Stepwise mutation of a nanobody against a dolichol-phosphate mannosyltransferase

Target, a dolichol-phosphate mannosyltransferase protein from Nitrososphaerota (possibly a single domain): MAMLDSKTNHKTQVSIIIPTYNESQNIVSILKSIGDNLPKNIFAQAIVVDDNSPDGTGKIVEEYLENFKRMADYTIEIIHRRNSSR

Starting nanobody (the binder), numbered sequentially along its chain: QVQLQESGGGLVQAGGSLRLSCAASGRDTDFLEMGWFRQAPGKEREFVATIRWRLGSTYYTDSVKGRFTISRDNAKNTVYLQMNSLKPDDTAVYYCAAALRLTANPNPLSRMDYWGQGTQVTVSS

Predicted structure:
Amino acid sequence: MAMLDSKTNHKTQVSIIIPTYNESQNIVSILKSIGDNLPKNIFAQAIVVDDNSPDGTGKIVEEYLENFKRMADYTIEIIHRRNSSR
Amino acid sequence: QVQLQESGGGLVQAGGSLRLSCAASGRDTDFLEMGWFRQAPGKEREFVATIRWRLGSTYYTDSVKGRFTISRDNAKNTVYLQMNSLKPDDTAVYYCAAALRLTANPNPLSRMDYWGQGTQVTVSS
Repeated sequence: MAMLDSKTNHKTQVSIIIPTYNESQNIVSILKSIGDNLPKNIFAQAIVVDDNSPDGTGKIVEEYLENFKRMADYTIEIIHRRNSSR
Repeated sequence: QVQLQESGGGLVQAGGSLRLSCAASGRDTDFLEMGWFRQAPGKEREFVATIRWRLGSTYYTDSVKGRFTISRDNAKNTVYLQMNSLKPDDTAVYYCAAALRLTANPNPLSRMDYWGQGTQVTVSS
């Protein structure tokens, strides 16, 4: 593989922070669009920060990750905001 | 603030079975994933199995598929590893781990936030 490489060690890494609240209808298309449009030589990490969405945004992202086909240059992570006391 | 306590390790003959348990305690036990890892003498710690807490989806390293089953009891904040058809190559210290995040990355070792103390599993011929 030509990527071989030394370029693997020199890829530019980008972290994309996506704060979300009640975005169940949009979040999957956003995550897919990032993966489909990555510039060459970029390793991207999308980090979804779900603010305890009541509409199921967090669960939808988790389900998307369940079926996410692995890409060498794109990873996705979700962090649920910790519930401060009630 | 989170403590993981493993139990259920021990000595067993090849072909036998063991069930490991790992109970999570402390504040903020809202894990997204829990799992089991193992480390044999002179080797690196390796992934064995994980379970995604909300969805219940399970993942296994190839060498244990069909023999080990990870499961959870949400009410007890406990994860289990049922190990069947044990082989001498399964001898290792088994560690429980938990993550406050979930990633599509299939290498969960770098994503775990908490680790237990380990429990020895020894499989004799």

All structures and binding effects described here are computed, and none has been measured.

Step 1. The binder mutation S110E lowers computed binding relative to the starting design, which remains the template. S110, in CDR3, has no persistent contact with the target, yet with glutamate there the complex can no longer be modelled reliably. The contacts do not explain the loss.

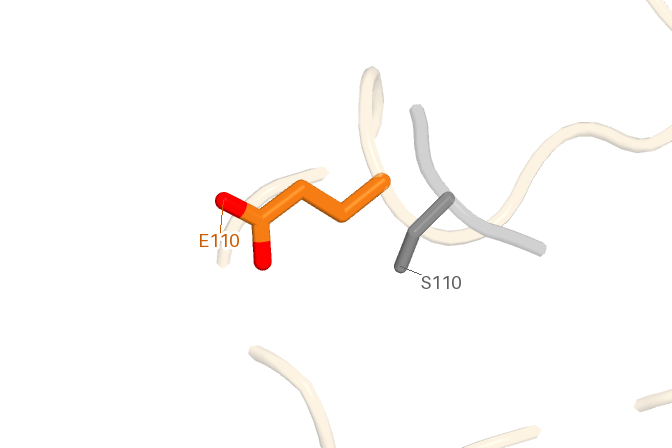
S110E, with the old side chain in gray and the new one in orange; target residues, blue in the close-ups, are too distant to be drawn here. Dashes in these pictures mark polar contacts in a single prediction; some don't hold up in repeat predictions, and the text doesn't count them.

Step 2. L102V+A104S scores above the template and replaces it. Both CDR3 positions keep their backbone hydrogen bonds to a target strand, 102 with I78 and 104 with I76. V102 rests against target E62, as the leucine did, and also reaches L65. S104 stays against target F68 and adds a hydrogen bond to the I76 backbone, while binder R101 loses its packing with target E77. Valine favors extended backbones and serine supplies a hydroxyl, so either could reinforce the strand pairing, but this step does not separate them.

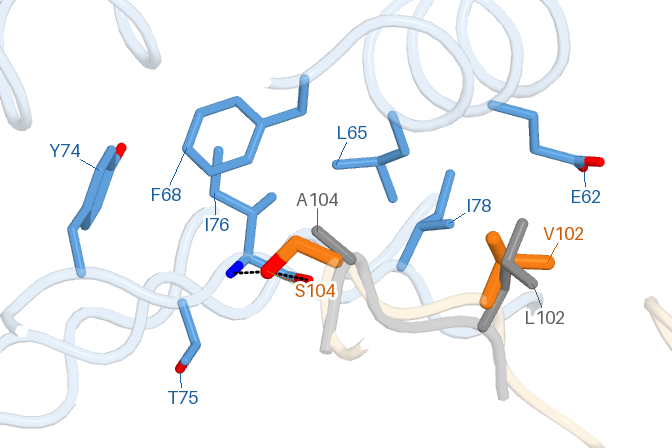
L102V+A104S with target E62, L65, F68, I76 and I78 among the residues drawn.

Step 3. With L100H, computed binding goes up, and the variant becomes the template. The CDR3 leucine only grazes target I78, I79 and H80. The histidine makes a backbone hydrogen bond with H80 and lies against target R82, to which it also hydrogen bonds. Elsewhere, binder R54 gains contact with target G58, while binder D30 loses its salt bridge to R82 and V102 its contact with target L65. A polar ring plausibly suits this polar end of the strand better than leucine does.

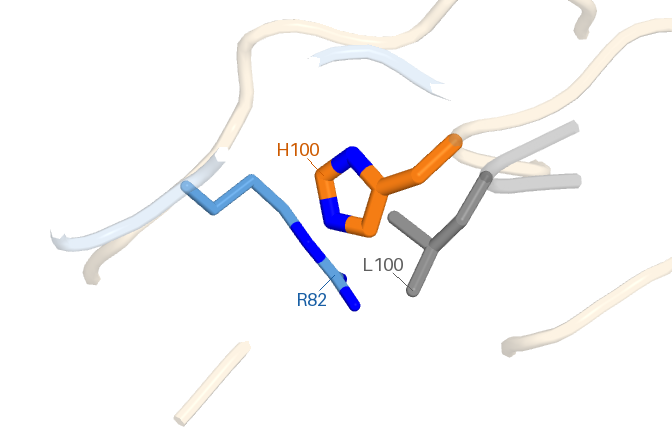
L100H beside target R82.

Step 4. W53L+N105D leaves computed binding about level, and the template is kept. CDR2 position 53 has no lasting target contact as either residue, and CDR3 position 105 gives up only a faint touch on target M71. Nearby contacts are reshuffled, with binder R101 gaining a salt bridge to target E77 and binder L32 leaving target I78. Both mutated positions appear peripheral in this pose.

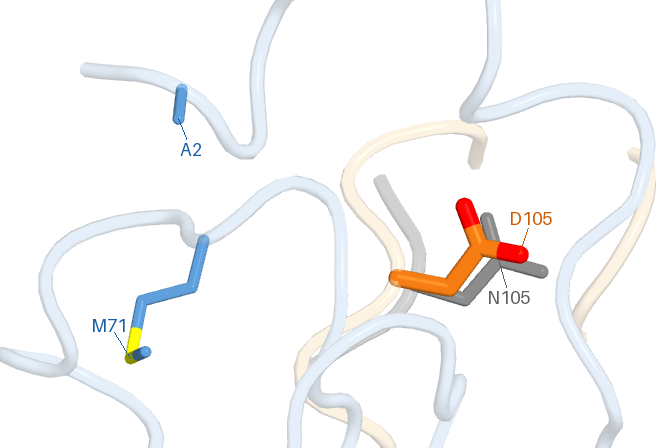
N105D with target A2 and M71.

Step 5. L32V+R54F+P106F+S110F scores far below the template and yields no dependable model of the complex. In the template, L32 of CDR1 lies across target I78, I79 and H80, R54 of CDR2 forms a salt bridge with target E62, and P106 of CDR3 sits against target M71. Binder S110 is out of contact. Losing the charge pair, shortening the leucine or replacing the rigid proline could each be costly, and no single mutation can be blamed.

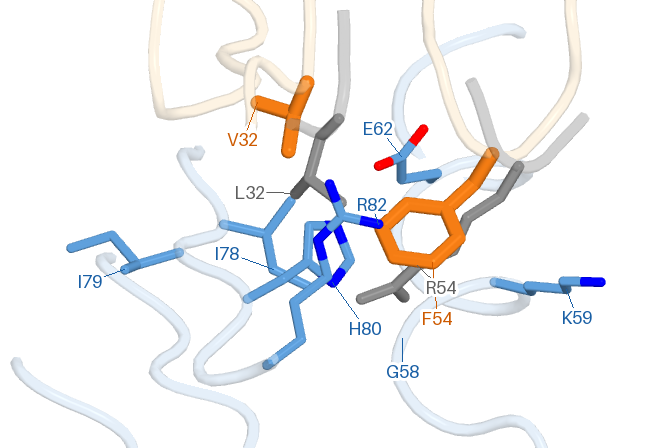
R54F+L32V with target G58, K59, E62, I78, I79, H80 and R82.

Step 6. The reversion S104A is inferior by the score, so serine stays. Alanine keeps the backbone pairing with target I76 and nestles among target L65, F68 and I76, but it cannot make the serine's additional hydrogen bond to the I76 backbone. Binder T103 also loses its bond to that backbone, and V102 leaves target E62. The hydroxyl therefore seems worth more here than the added nonpolar contact.

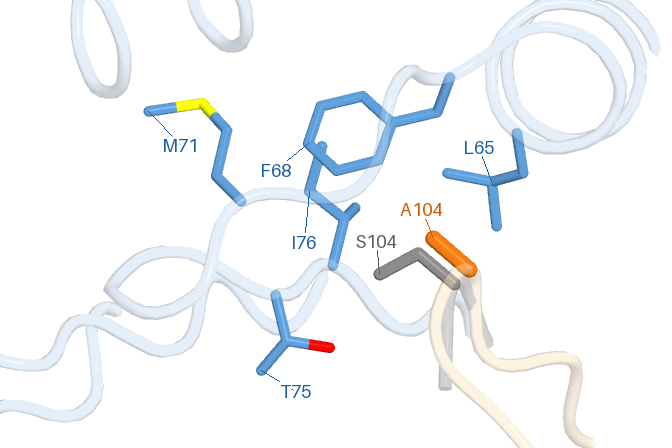
S104A with target L65, F68, M71, T75 and I76.

Step 7. Computed binding goes down sharply with L55K, which is discarded. L55 of CDR2 lies along the target helix, against K59, E62, E63 and E66, and the lysine variant cannot be placed with confidence. Although the glutamates might seem to invite a positive charge, the leucine probably works by covering the nonpolar stems of these side chains. A lysine could also be repelled by target K59.

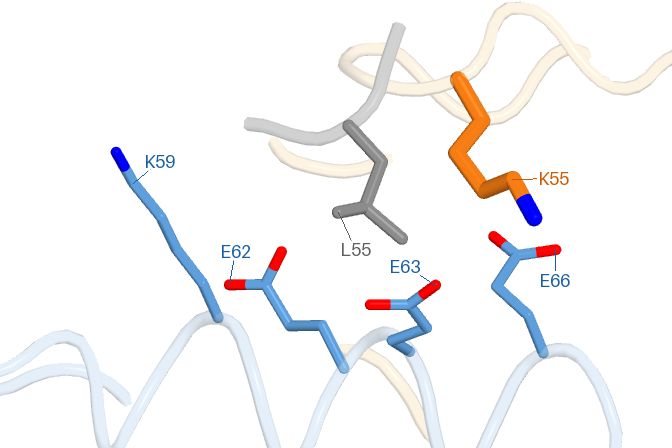
L55K with target K59, E62, E63 and E66.

Step 8. The other reversion, V102L, scores below the template, and valine is retained. Both residues touch target E62 and pair with the I78 backbone, so the direct contacts do not explain the difference. Elsewhere, binder R101 gains a salt bridge to target E77, and P106 moves from target M71 to R70. Valine's compact shape and strand preference may be the advantage. Together with step 6, this shows that each mutation from step 2 helps the prediction in the present template.

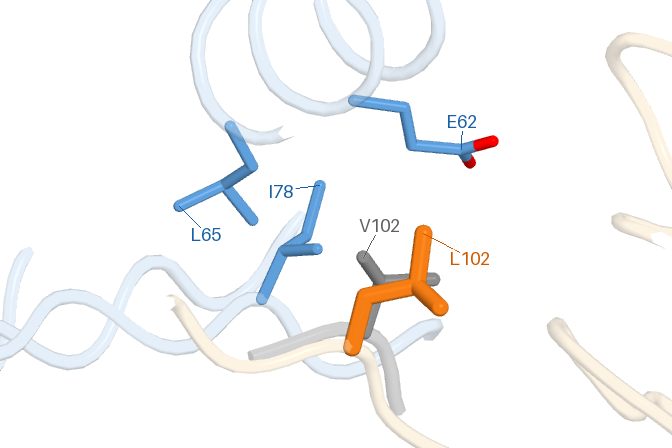
V102L with target E62, L65 and I78.

Step 9. R27K+D30H+Y59L+R101K makes little difference to the score and is not carried forward. In CDR1, position 27 stays clear of the target and position 30 loses a marginal contact with target H80. In CDR2, replacing Y59 removes a hydrogen bond to target E66. In CDR3, K101 only skims the target strand, where arginine lay against E77 and I79. These contacts appear dispensable in this template, although opposing effects could be cancelling.

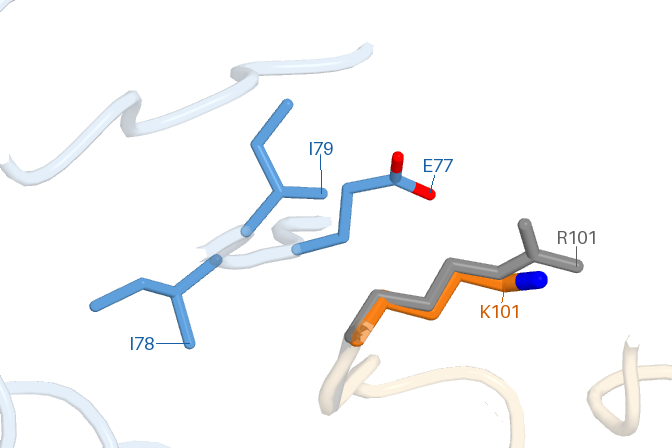
R101K with target E77, I78 and I79.

Step 10. R54K brings computed binding down, and the template stands. The arginine lies against target G58 and E62 and forms a salt bridge with the latter. Lysine keeps the charge but turns to target H80, touching it and hydrogen bonding to it, while binder L32 loses contact with target I78. Positive charge alone is evidently insufficient, and the reach and broad guanidinium group of arginine may be what holds E62.

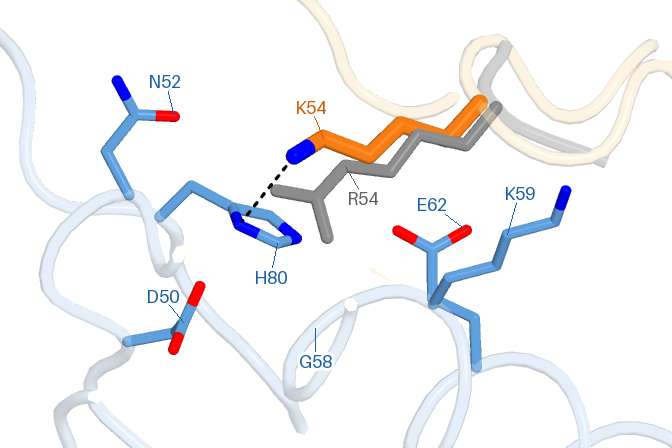
R54K with target residues including G58, K59, E62 and H80.

Step 11. D28L+R54Y+V102W+T103K is far inferior by the score, with no trustworthy binding mode. The mutations alter binder D28, which touches target R82, and remove the salt bridge from R54 to target E62. They also replace V102 and T103, which hydrogen bond to the target backbone at I78 and I76. Tryptophan may be too large where even leucine is disfavored, but the individual effects are unresolved.

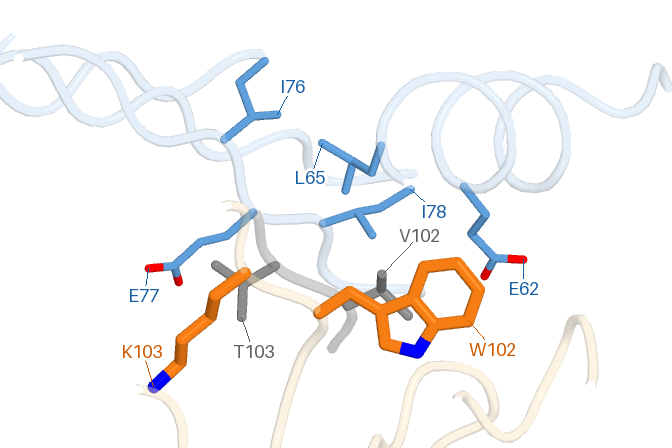
V102W+T103K with target E62, L65, I76, E77 and I78.

Step 12. For R101A+S104H, computed binding falls steeply and no reliable complex emerges. Alanine removes most of the binder side chain that lies over target E77 and I79. Histidine puts a ring where the small S104 fits against target F68 and bonds to the I76 backbone. Crowding at 104 is a reasonable suspect, since step 9 tolerates weaker contact at 101, but neither mutation is tested alone.

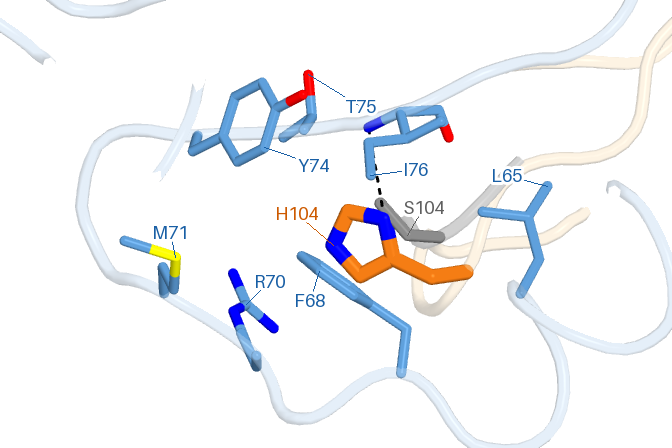
S104H with target residues including L65, F68 and I76.

Step 13. D30E+L32F+R52W+Y59K scores well below the template, and its placement on the target is uncertain. Binder D30 and R52 only brush target H80 and E66, respectively, while L32 covers target I78 to H80 and Y59 hydrogen bonds to E66. Positions 30 and 59 accept other residues in step 9, so the new aromatic bulk at 32 and 52 may be responsible, though this is not isolated.

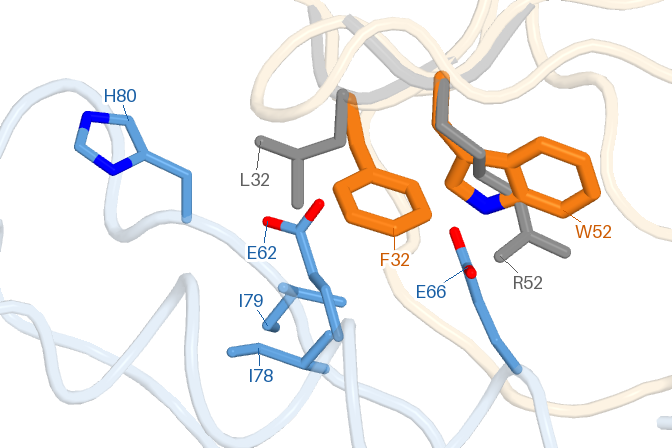
L32F+R52W, with the variant laid onto the template's pose, near target E62, E66, I78, I79 and H80.

Step 14. V102N causes a large drop in computed binding and is rejected. The valine touches target E62 and pairs with the I78 backbone, whereas the asparagine variant has no well-defined position on the target. Asparagine is similar in size but polar and less suited to strands. With step 8, this suggests that the site prefers a compact, nonpolar, beta-branched residue.

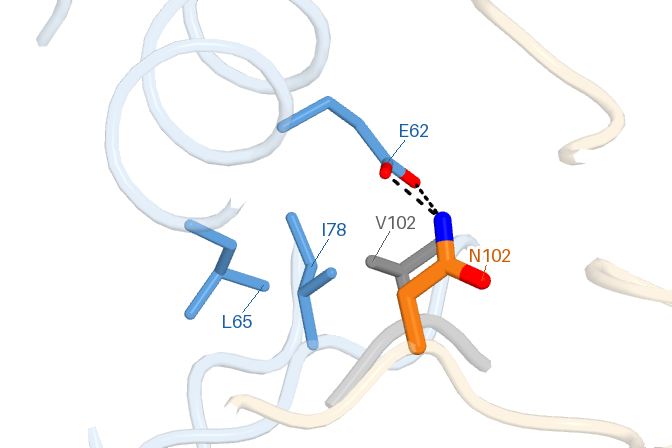
V102N with target E62, L65 and I78.

Step 15. N105D+N107D+S110E+M112Y, all in CDR3, is far superior by the score and becomes the template. The pose shifts. Where N105 only grazed target M71, D105 makes a backbone hydrogen bond to target R70 and rests on T75. D107 comes lightly into contact with target K7, and positions 110 and 112 remain off the interface. Binder R52 now lies against target L65 and bonds to its backbone, despite approaching the like-charged R70. Binder D28, L32 and R54 lose packing with target R82, I78 and G58, respectively. Added negative charge may complement K7 and R70, but no mutation can take the credit. S110E is unfavorable alone in step 1 and N105D is part of a neutral pair in step 4, so context appears to matter.

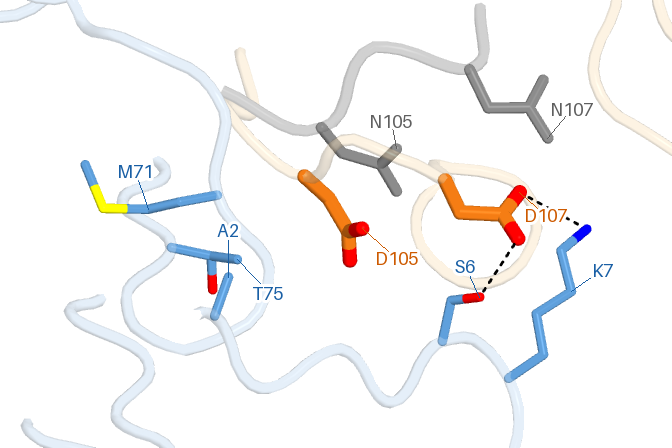
N105D+N107D with target A2, S6, K7, M71 and T75.

Step 16. D107E sends computed binding far down, so aspartate is kept. The longer side chain loses the light contact with target K7. Binder V102 leaves target E62 and Y59 leaves target R70, although D105 gains a salt bridge to R70. These changes hardly account for so large an effect. Because the charge is unchanged, the shorter aspartate may be needed to shape the loop.

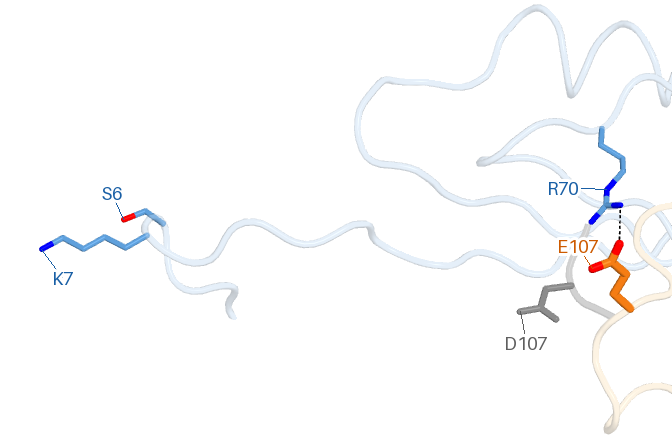
D107E with target S6, K7 and R70.

Step 17. R54N+S57I+D105P+P106E scores far below the template and gives no credible model. In CDR2, it removes the side chains that form a salt bridge to target E62 and a hydrogen bond to target E66. In CDR3, it replaces D105, which bonds to target R70, and P106, which lies against target R70, M71 and A72. Moving the proline probably reshapes the loop as well, but the causes cannot be separated.

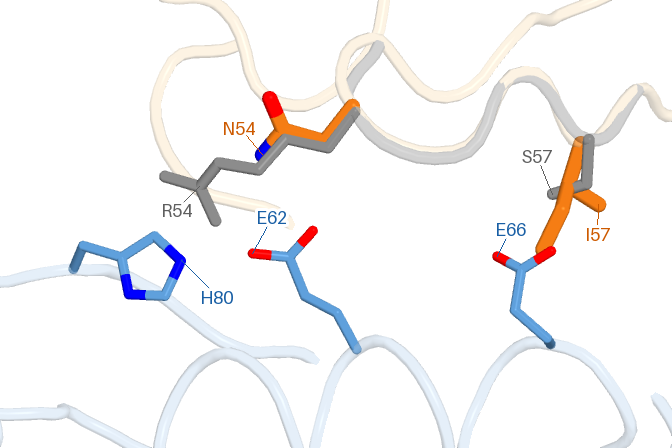
R54N+S57I, with the variant laid onto the template's pose, near target E62, E66 and H80.

The best design overall is the template from step 15, carrying L100H+L102V+A104S+N105D+N107D+S110E+M112Y. It scores far above the starting nanobody, and its interface is predicted with confidence.

Final sequence: QVQLQESGGGLVQAGGSLRLSCAASGRDTDFLEMGWFRQAPGKEREFVATIRWRLGSTYYTDSVKGRFTISRDNAKNTVYLQMNSLKPDDTAVYYCAAAHRVTSDPDPLERYDYWGQGTQVTVSS

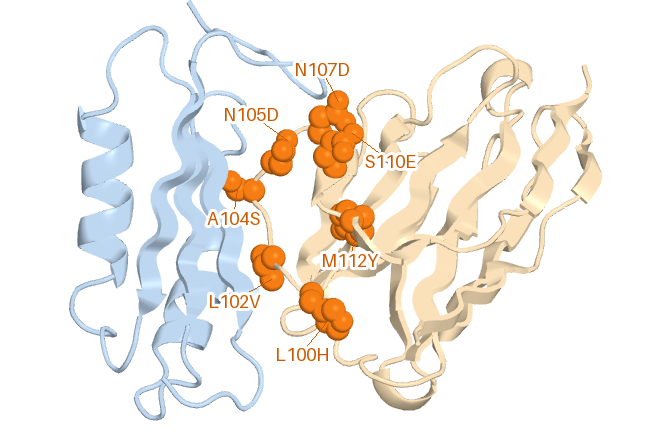
The whole final complex, with the target in pale blue, the binder in pale orange and the side chains that differ from the start as orange spheres.

The predictions favor a binder whose CDR3 pairs with the target backbone at I76 and I78. This works best with a compact, nonpolar valine at binder 102 and a small, hydrogen-bonding serine at 104. Histidine is preferred to leucine at 100, although it has no prominent contact in the final model. Further along CDR3, binder D105 and P106 meet the target loop from R70 to A72, and 107 favors aspartate over glutamate.

Against the acidic target helix, the models favor arginine at binder 54 for E62 and leucine at 55 for nonpolar contact, with binder R52 and S57 engaging E66. At the edges of the final interface, binder R101 and R111 form salt bridges with target E77, D28 and D30 do so with target R82, and L32 rests on target H80, though these contacts are not tested individually.

The predictions disfavor lysine at binder 54 or 55, leucine or asparagine at 102, and alanine at 104. Aromatic replacements at 32, 52, 54, 102, 104 and 106 occur only in combinations that score poorly, so they warrant caution without being individually ruled out. Conserving charge is no guarantee at this site, where side-chain length and shape also appear to govern computed binding.